User: Which surface of the target does this antibody Fv cover? The target is 8-oxo-dGTP diphosphatase from Bacteroidota.

Target sequence: MIKVTCAVIIKNGLILAVQRNATQSNPLKWEFPGGKIENGESETDCLLREIQEELEIKVKLDQRLTPVQCNYERNPIELIPYLVTHLSGAIQLQEHIDFKWLLPEELESMDWADADLPVVQEVLNLTSENLIERRV

Starting heavy chain (HC) and light chain (LC): VH: EVQLQQSGPELVKPGASVKMSCKASGYTFTDHKMNWVKQSHGKSLEWIGRIFPYFNIAFYNQKFKGKATLTVDKSSRTAHMELRSLTSADSALYFCVRPDERDSNILGYWGQGTTVTVSS VL: DILLTQSPAILSVSPGERVSFSCRASQSLVNGVHWYQQRTNGSPRLVIKYASQLESGIPSRFSGSGSGTDFTLSINSVESEDIADYYCQQFKQLPYTFGGGTKLEIK

This is the structural model for those sequences.
Amino acid sequence: MIKVTCAVIIKNGLILAVQRNATQSNPLKWEFPGGKIENGESETDCLLREIQEELEIKVKLDQRLTPVQCNYERNPIELIPYLVTHLSGAIQLQEHIDFKWLLPEELESMDWADADLPVVQEVLNLTSENLIERRV
Amino acid sequence: EVQLQQSGPELVKPGASVKMSCKASGYTFTDHKMNWVKQSHGKSLEWIGRIFPYFNIAFYNQKFKGKATLTVDKSSRTAHMELRSLTSADSALYFCVRPDERDSNILGYWGQGTTVTVSS
Amino acid sequence: DILLTQSPAILSVSPGERVSFSCRASQSLVNGVHWYQQRTNGSPRLVIKYASQLESGIPSRFSGSGSGTDFTLSINSVESEDIADYYCQQFKQLPYTFGGGTKLEIK
Repeated sequence: MIKVTCAVIIKNGLILAVQRNATQSNPLKWEFPGGKIENGESETDCLLREIQEELEIKVKLDQRLTPVQCNYERNPIELIPYLVTHLSGAIQLQEHIDFKWLLPEELESMDWADADLPVVQEVLNLTSENLIERRV
Repeated sequence: EVQLQQSGPELVKPGASVKMSCKASGYTFTDHKMNWVKQSHGKSLEWIGRIFPYFNIAFYNQKFKGKATLTVDKSSRTAHMELRSLTSADSALYFCVRPDERDSNILGYWGQGTTVTVSS
Repeated sequence: DILLTQSPAILSVSPGERVSFSCRASQSLVNGVHWYQQRTNGSPRLVIKYASQLESGIPSRFSGSGSGTDFTLSINSVESEDIADYYCQQFKQLPYTFGGGTKLEIK
């Protein structure tokens, strides 16, 4: 089971999605940025390293979300998502072909990679809980 | 051989609901999403949404939210679509569509279609 | 939503003629379009993928070209079995959208 982290990056209520390169596996699918945990590396060290390598921004870790187990190119993986806040820096793409800052209601318009689908659902549920607070 | 066998034609009254089926064979059902496409009278094709049986998660075209509900039954390898509050605008041919083996944006395998006719 | 406009609505040609189907997108489609053929009473069938790649089992008289917002499907010598409706599809973003179709007729 390969362990992979990903970051649900929030900036001013917007959520970052990045698009996979045309030459990668699952080409052109949208995902939350992240990567494989290396030997001796913690989840959080991996997350911060991958965000710096892929995007060149600074973030604050907020909350671990629900891990997802799935097959990635017929290999079992565990995707470990974190909710994080953008602190500084403009996005400089190193591997991905495009990025978008999405409103919560725009999340479902993206052609997400398979492993990211449950993470998208969890994020949508979190935003719906905030809207439910209006019921009081 | 990949096959998608859809349920037969439906004649229904306005305001009713209809649930149609798409039985899959020739592949591992949970490995591929199932798309649904509406073909309106005279040609127009519209993507309704898709469901990934592995996670049981559906994404919908915003136009069809509240109209269509996509579900799967893994044990019978069957995808379902329910249309509610039917009007004459819902009269159409409905396809289930499985993607190509290596690329989910390619709509490679189409069922034969289910005709829905809404009449009073 | 990305709008795809196909023109003309109907192409009427004689057997053996070359024909071209036009598909225009409301925004740039970096990865092209897919093209489908639908014969009367049939289901759509993939013909061309990624603007220019011929699908396995499709006759070599079919070809695709274009980039950005303008895409073309061509048949270099039309045969009677090619009588069908032809649709382009974008897959840059959800919802997937289709062009309105072009009907090919034989005179």

Expert: It covers the target's helix and loop residues from E108 to Q121, plus nearby strand residues L28, K29 and V68. The patch mixes charged and hydrophobic side chains. Numbering runs sequentially along each chain, with no antibody scheme. All structures and binding effects here are computed, not measured, and may be mistaken.

User: HC F52 packs against target D114 and L117, and LC Y96 hydrogen-bonds to target D111. True or false: F to L at HC position 52, with Y to W at LC position 96, would boost affinity.

Expert: False; predicted affinity goes down. The candidate has no reliable docked position, so its contacts are unknown. Either change could be responsible, and the starting design remains the parent.

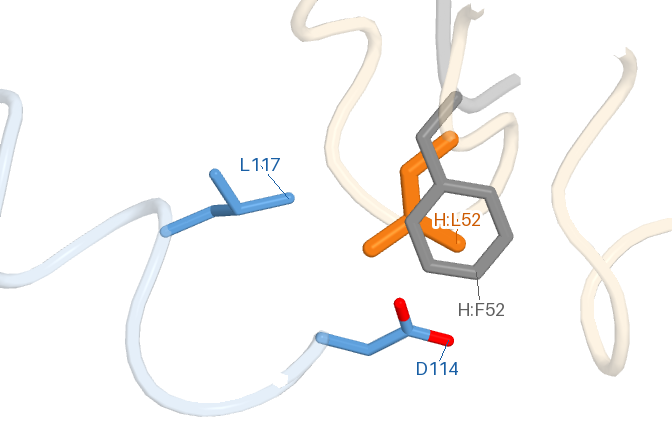
F to L at HC position 52 beside D114 and L117, with the old side chain gray, the new one orange and target residues blue. Throughout, dashed lines are the polar contacts of just the one model drawn; the description keeps to bonds found in a majority of the models.

User: What verdict would you give F to Y at HC position 52 alone, at that same contact with D114 and L117?

Expert: Unfavourable; predicted binding goes down, and the parent stays. The binding geometry is again uncertain. Tyrosine adds only a hydroxyl, so there may be little room beyond the ring.

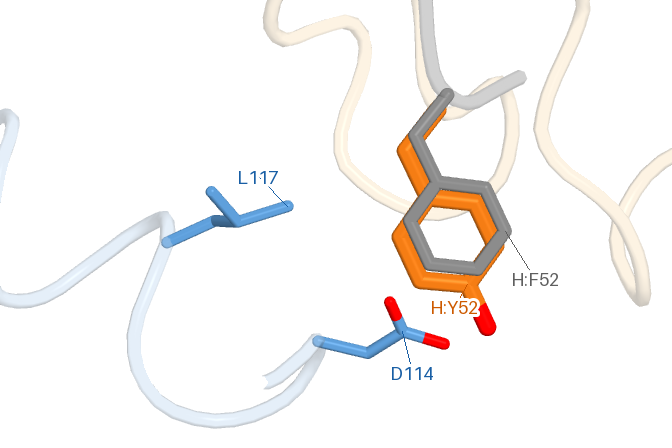
F to Y at HC position 52, with target D114 and L117.

User: LC N31, in CDR-L1, rests on target L28. Is the candidate with N to L at position 31 a better binder than the parent?

Expert: Yes, it is predicted to be better, and becomes the parent. Leucine touches target A22 and P27 as well as L28, a nonpolar patch that probably suits it better than an amide. CDR-H3 also gains hydrogen bonds, from HC S104 to target N26 and from HC N105 to target K29 and the P27 backbone.

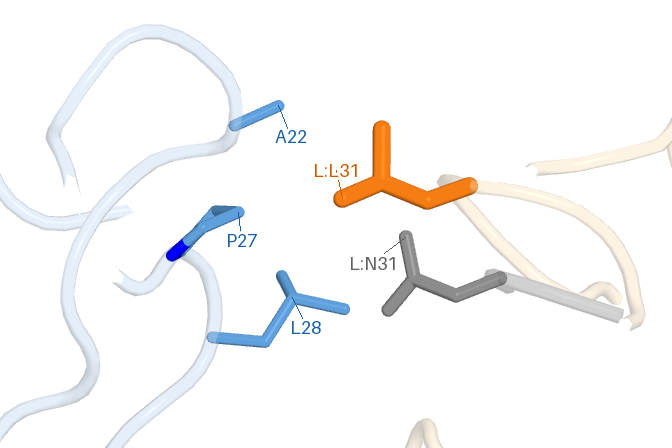
N to L at LC position 31, with target A22, P27 and L28.

User: LC L94, in CDR-L3, lies against target M110 and D111. Might L to S at position 94 be expected to bind more poorly?

Expert: Yes, much poorer binding is expected, so the parent is unchanged. No dependable complex emerges. Small, polar serine probably cannot replace leucine's packing on this target loop.

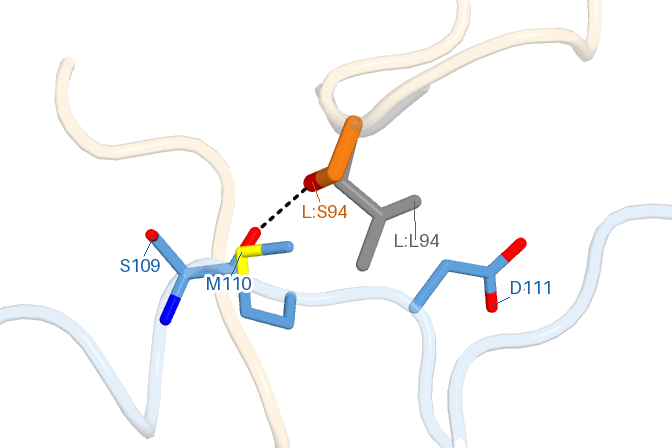
L to S at LC position 94, with target S109, M110 and D111.

User: HC N105 hydrogen-bonds to target K29 and the P27 backbone. Would ordering N to L at position 105 give me a better binder?

Expert: No, a far worse one by prediction, with no convincing placement on the target. Leucine is similar in size, but its side chain cannot form hydrogen bonds, which likely leaves those polar partners unsatisfied. The parent stays.

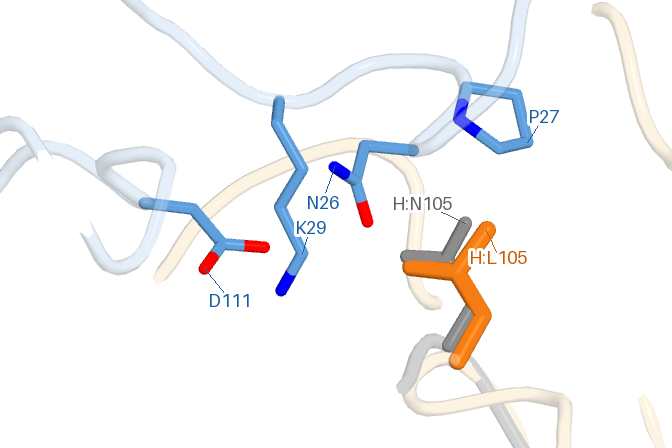
N to L at HC position 105, with target N26, P27, K29 and D111.

User: In this parent, HC F52 contacts target Y72, D114 and L117, while LC Y96 hydrogen-bonds to target K29 and D111. Does F to S at HC position 52, with Y to W at LC position 96, give the target a stronger partner?

Expert: Yes, a stronger one in the model, and both changes carry forward. S52 only grazes L117, W96 only brushes K29 and D111, and LC V30 loses contact with target I97. These thinner contacts don't explain the gain. Serine might relieve crowding, but neither change is isolated, and the earlier candidate containing W96 has a different parent.

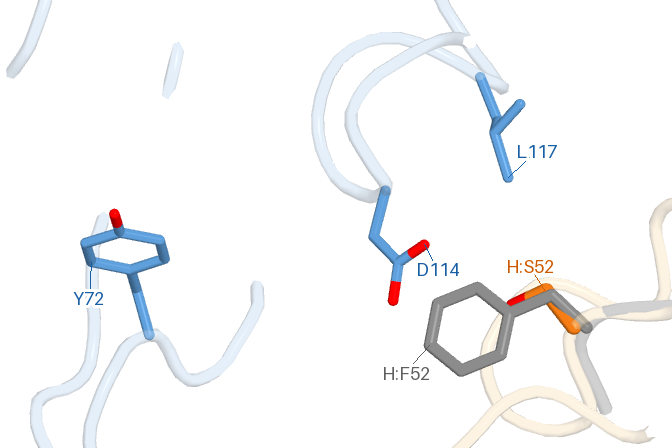
F to S at HC position 52, with target Y72, D114 and L117.

User: True or false: S to G at HC position 52, where serine just grazes target L117, would boost affinity.

Expert: False; computed affinity falls sharply, and serine stays. Glycine makes no lasting target contact. So slight a lost contact hardly explains the drop, although glycine's flexibility may loosen CDR-H2.

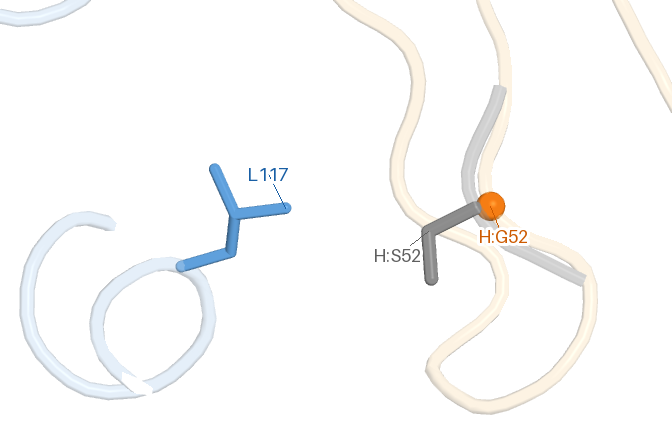
S to G at HC position 52, with target L117.

User: In CDR-H3, HC E101 has no stable target contact, and HC S104 hydrogen-bonds to target N26. What is your verdict on E to D at position 101 with S to D at position 104?

Expert: Favourable; predicted binding goes up, making this the parent. D101 still has no stable contact. D104 gives up the N26 bonds but packs on target K29 and forms a salt bridge with it, despite lying near the like-charged target D114. That bridge is a plausible reason, though the two changes are not separated.

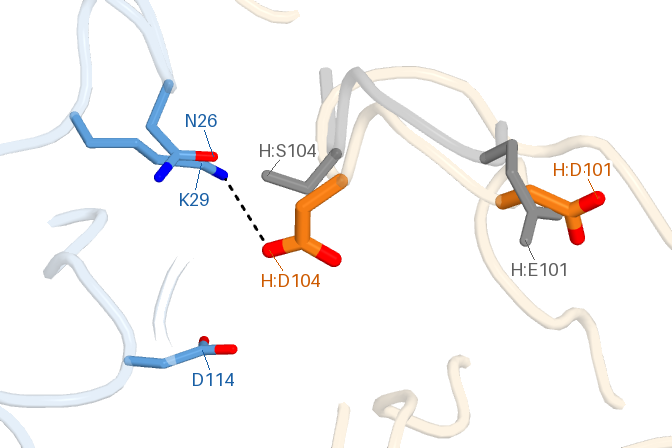
S to D at HC position 104 and E to D at HC position 101, with target N26, K29 and D114.

User: LC F91 packs on target L28. Is the F to L version at position 91 better than the parent?

Expert: No, it is predicted to be poorer and is set aside. Leucine makes no persistent target contact, and HC D104 stops packing on target K29. The larger ring probably provides the reach to L28 and may help seat CDR-H3.

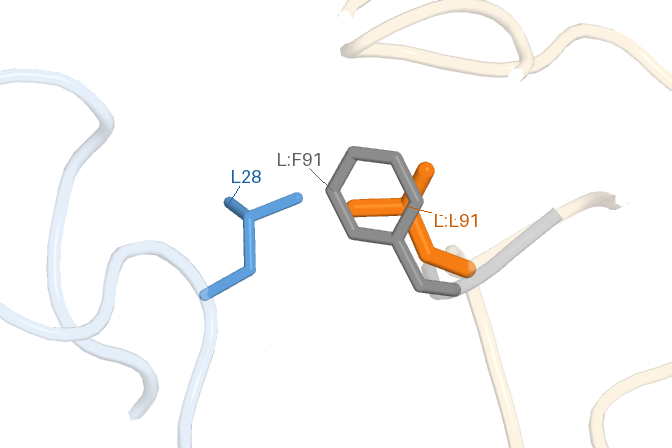
F to L at LC position 91, with target L28.

User: HC F55 sits on target V68, C70 and P118, and HC D104 pairs with target K29. Might F to L at position 55, with D to Q at position 104, bind more poorly?

Expert: Yes, far poorer binding is expected, and the parent stands. The model finds no trustworthy arrangement. The candidate removes both an aromatic ring from a hydrophobic patch and the charge facing K29; either loss, or both, could matter.

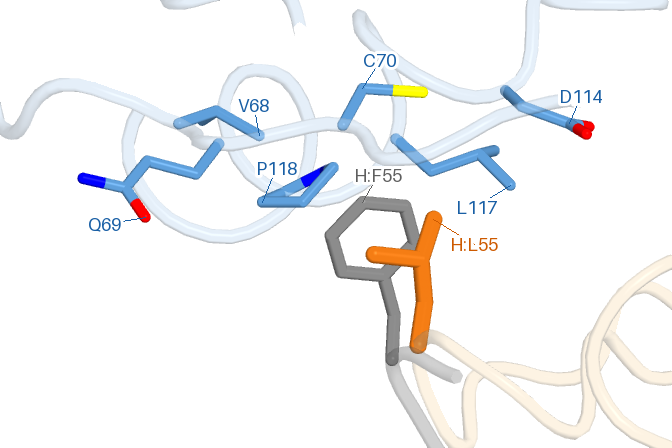
F to L at HC position 55, with target V68, Q69, C70, D114, L117 and P118.

User: HC K33, in CDR-H1, forms a salt bridge with target D114 and lies near the like-charged target K29. Would ordering K to R at position 33 get me a better binder?

Expert: Yes, a better one according to the prediction, and it becomes the parent. Arginine, still near K29, packs on D114 and hydrogen-bonds to the target's W112 backbone. HC S52 gains a hydrogen bond to D114, HC F55 packs on D114, and HC D103 meets target P27. HC F59 loses W112 and LC L31 loses P27. Arginine's broad guanidinium group may organize the contacts around D114 better than lysine's amine does.

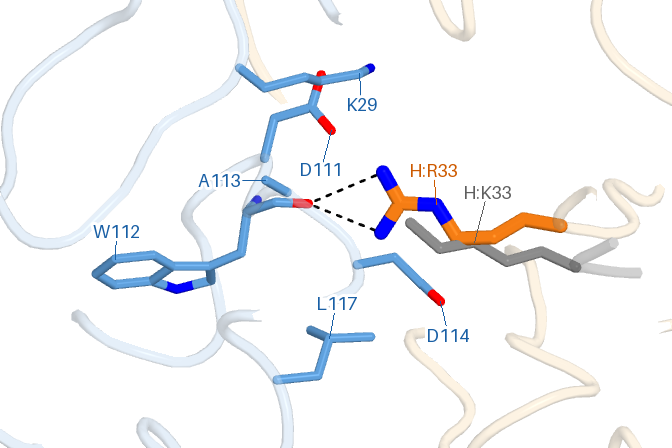
K to R at HC position 33, with target K29, D111, W112, A113, D114 and L117.

User: HC I106 makes no consistent contact with the target. Does I to V at position 106 give the target a stronger partner?

Expert: No, an equivalent one as modelled, so isoleucine stays. Valine also stays clear of the target, although HC D104 gains a backbone hydrogen bond to target N26. Trimming a side chain outside the interface probably changes little.

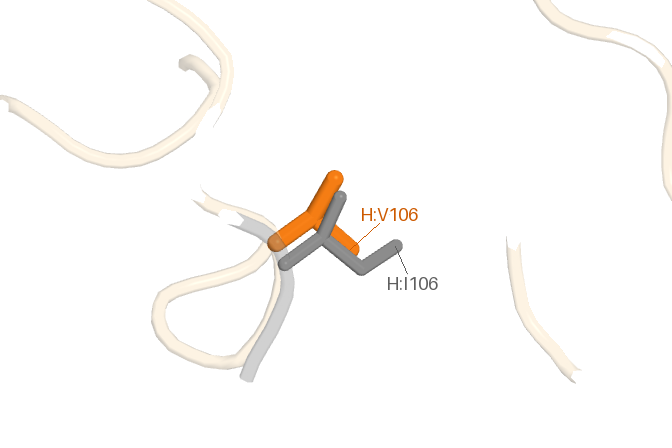
I to V at HC position 106, with no target residue close enough to draw.

User: HC R33 engages target D114 and the W112 backbone, while HC D104 bridges to target K29. True or false: R to F at position 33, with D to S at position 104, would boost affinity.

Expert: False; predicted affinity drops, and the parent is kept. F33 packs on target D114 and L117, and S104 hydrogen-bonds to target N26 and K29. HC R50 picks up the W112 backbone bond, while HC D103 loses target P27. Neutral contacts may not compensate for the two charges removed, but the blame cannot be divided.

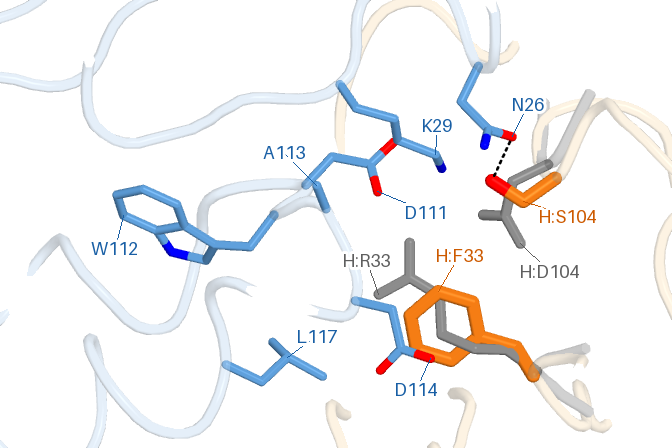
R to F at HC position 33 and D to S at HC position 104, with target N26, K29, D111, W112, A113, D114 and L117.

User: HC F55 now covers target V68, C70, D114, A115 and P118. What verdict does F to V at position 55 get?

Expert: Unfavourable; computed binding goes down, so phenylalanine stays. Valine touches only target L117 and P118. HC Y54 gains contacts with target Q69 and the C70 backbone, and HC R33 bridges to target D111, but these apparently cannot replace a ring spanning the strand and helix.

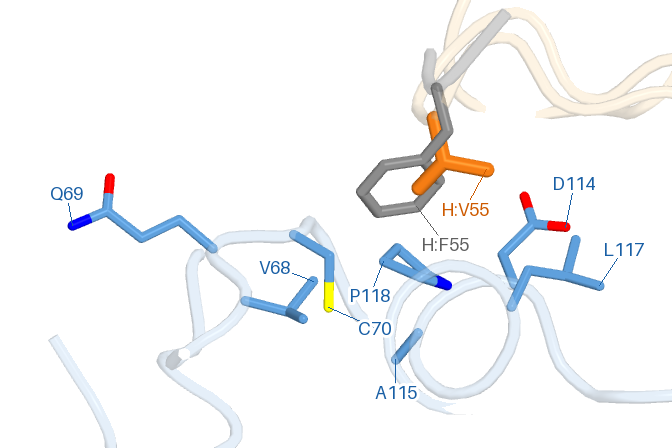
F to V at HC position 55, with target V68, Q69, C70, D114, A115, L117 and P118.

User: LC L31 now touches target A22 and L28. Is the candidate with L to F at position 31 better than the parent?

Expert: Yes, it is predicted to bind better, and takes over as parent. Phenylalanine keeps L28 and exchanges A22 for target I97. Its larger nonpolar face likely fits well against these hydrophobic side chains.

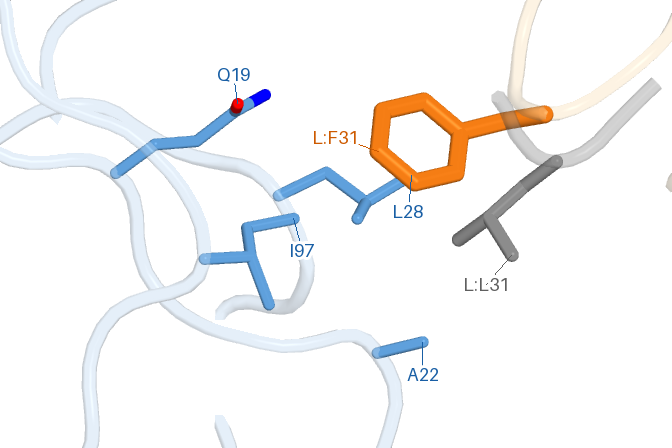
L to F at LC position 31, with target Q19, A22, L28 and I97.

User: Which design is best overall?

Expert: That last candidate, predicted to bind far better than the start, with a confidently modelled interface. It carries HC R33, S52, D101 and D104, and LC F31 and W96.

Final sequences: VH: EVQLQQSGPELVKPGASVKMSCKASGYTFTDHRMNWVKQSHGKSLEWIGRISPYFNIAFYNQKFKGKATLTVDKSSRTAHMELRSLTSADSALYFCVRPDDRDDNILGYWGQGTTVTVSS VL: DILLTQSPAILSVSPGERVSFSCRASQSLVFGVHWYQQRTNGSPRLVIKYASQLESGIPSRFSGSGSGTDFTLSINSVESEDIADYYCQQFKQLPWTFGGGTKLEIK

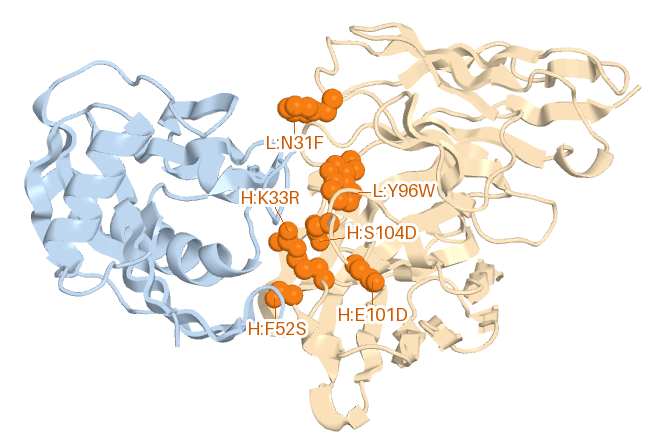
The whole final complex, with the target pale blue, the binder pale orange and side chains that differ from the start as orange spheres.

User: What does this target want from a binder?

Expert: The predictions favor a polar centre flanked by hydrophobic packing. In the centre, target D114 takes arginine at HC 33 and a hydrogen bond from serine at HC 52, while target D111 pairs with HC R50. Target K29 is met by asparagine at HC 105 and aspartate at HC 104, though the aspartate's benefit is never isolated.

On one flank, target L28 suits phenylalanine at LC 31 and 91, with the former also reaching I97. On the other, target V68, C70 and P118 suit phenylalanine at HC 55. Leucine at LC 94 covers the loop around D111.

The predictions argue against shrinking HC 55, LC 91 or LC 94, placing leucine at HC 105, using glycine or tyrosine at HC 52, and removing the charges at HC 33 and 104 together.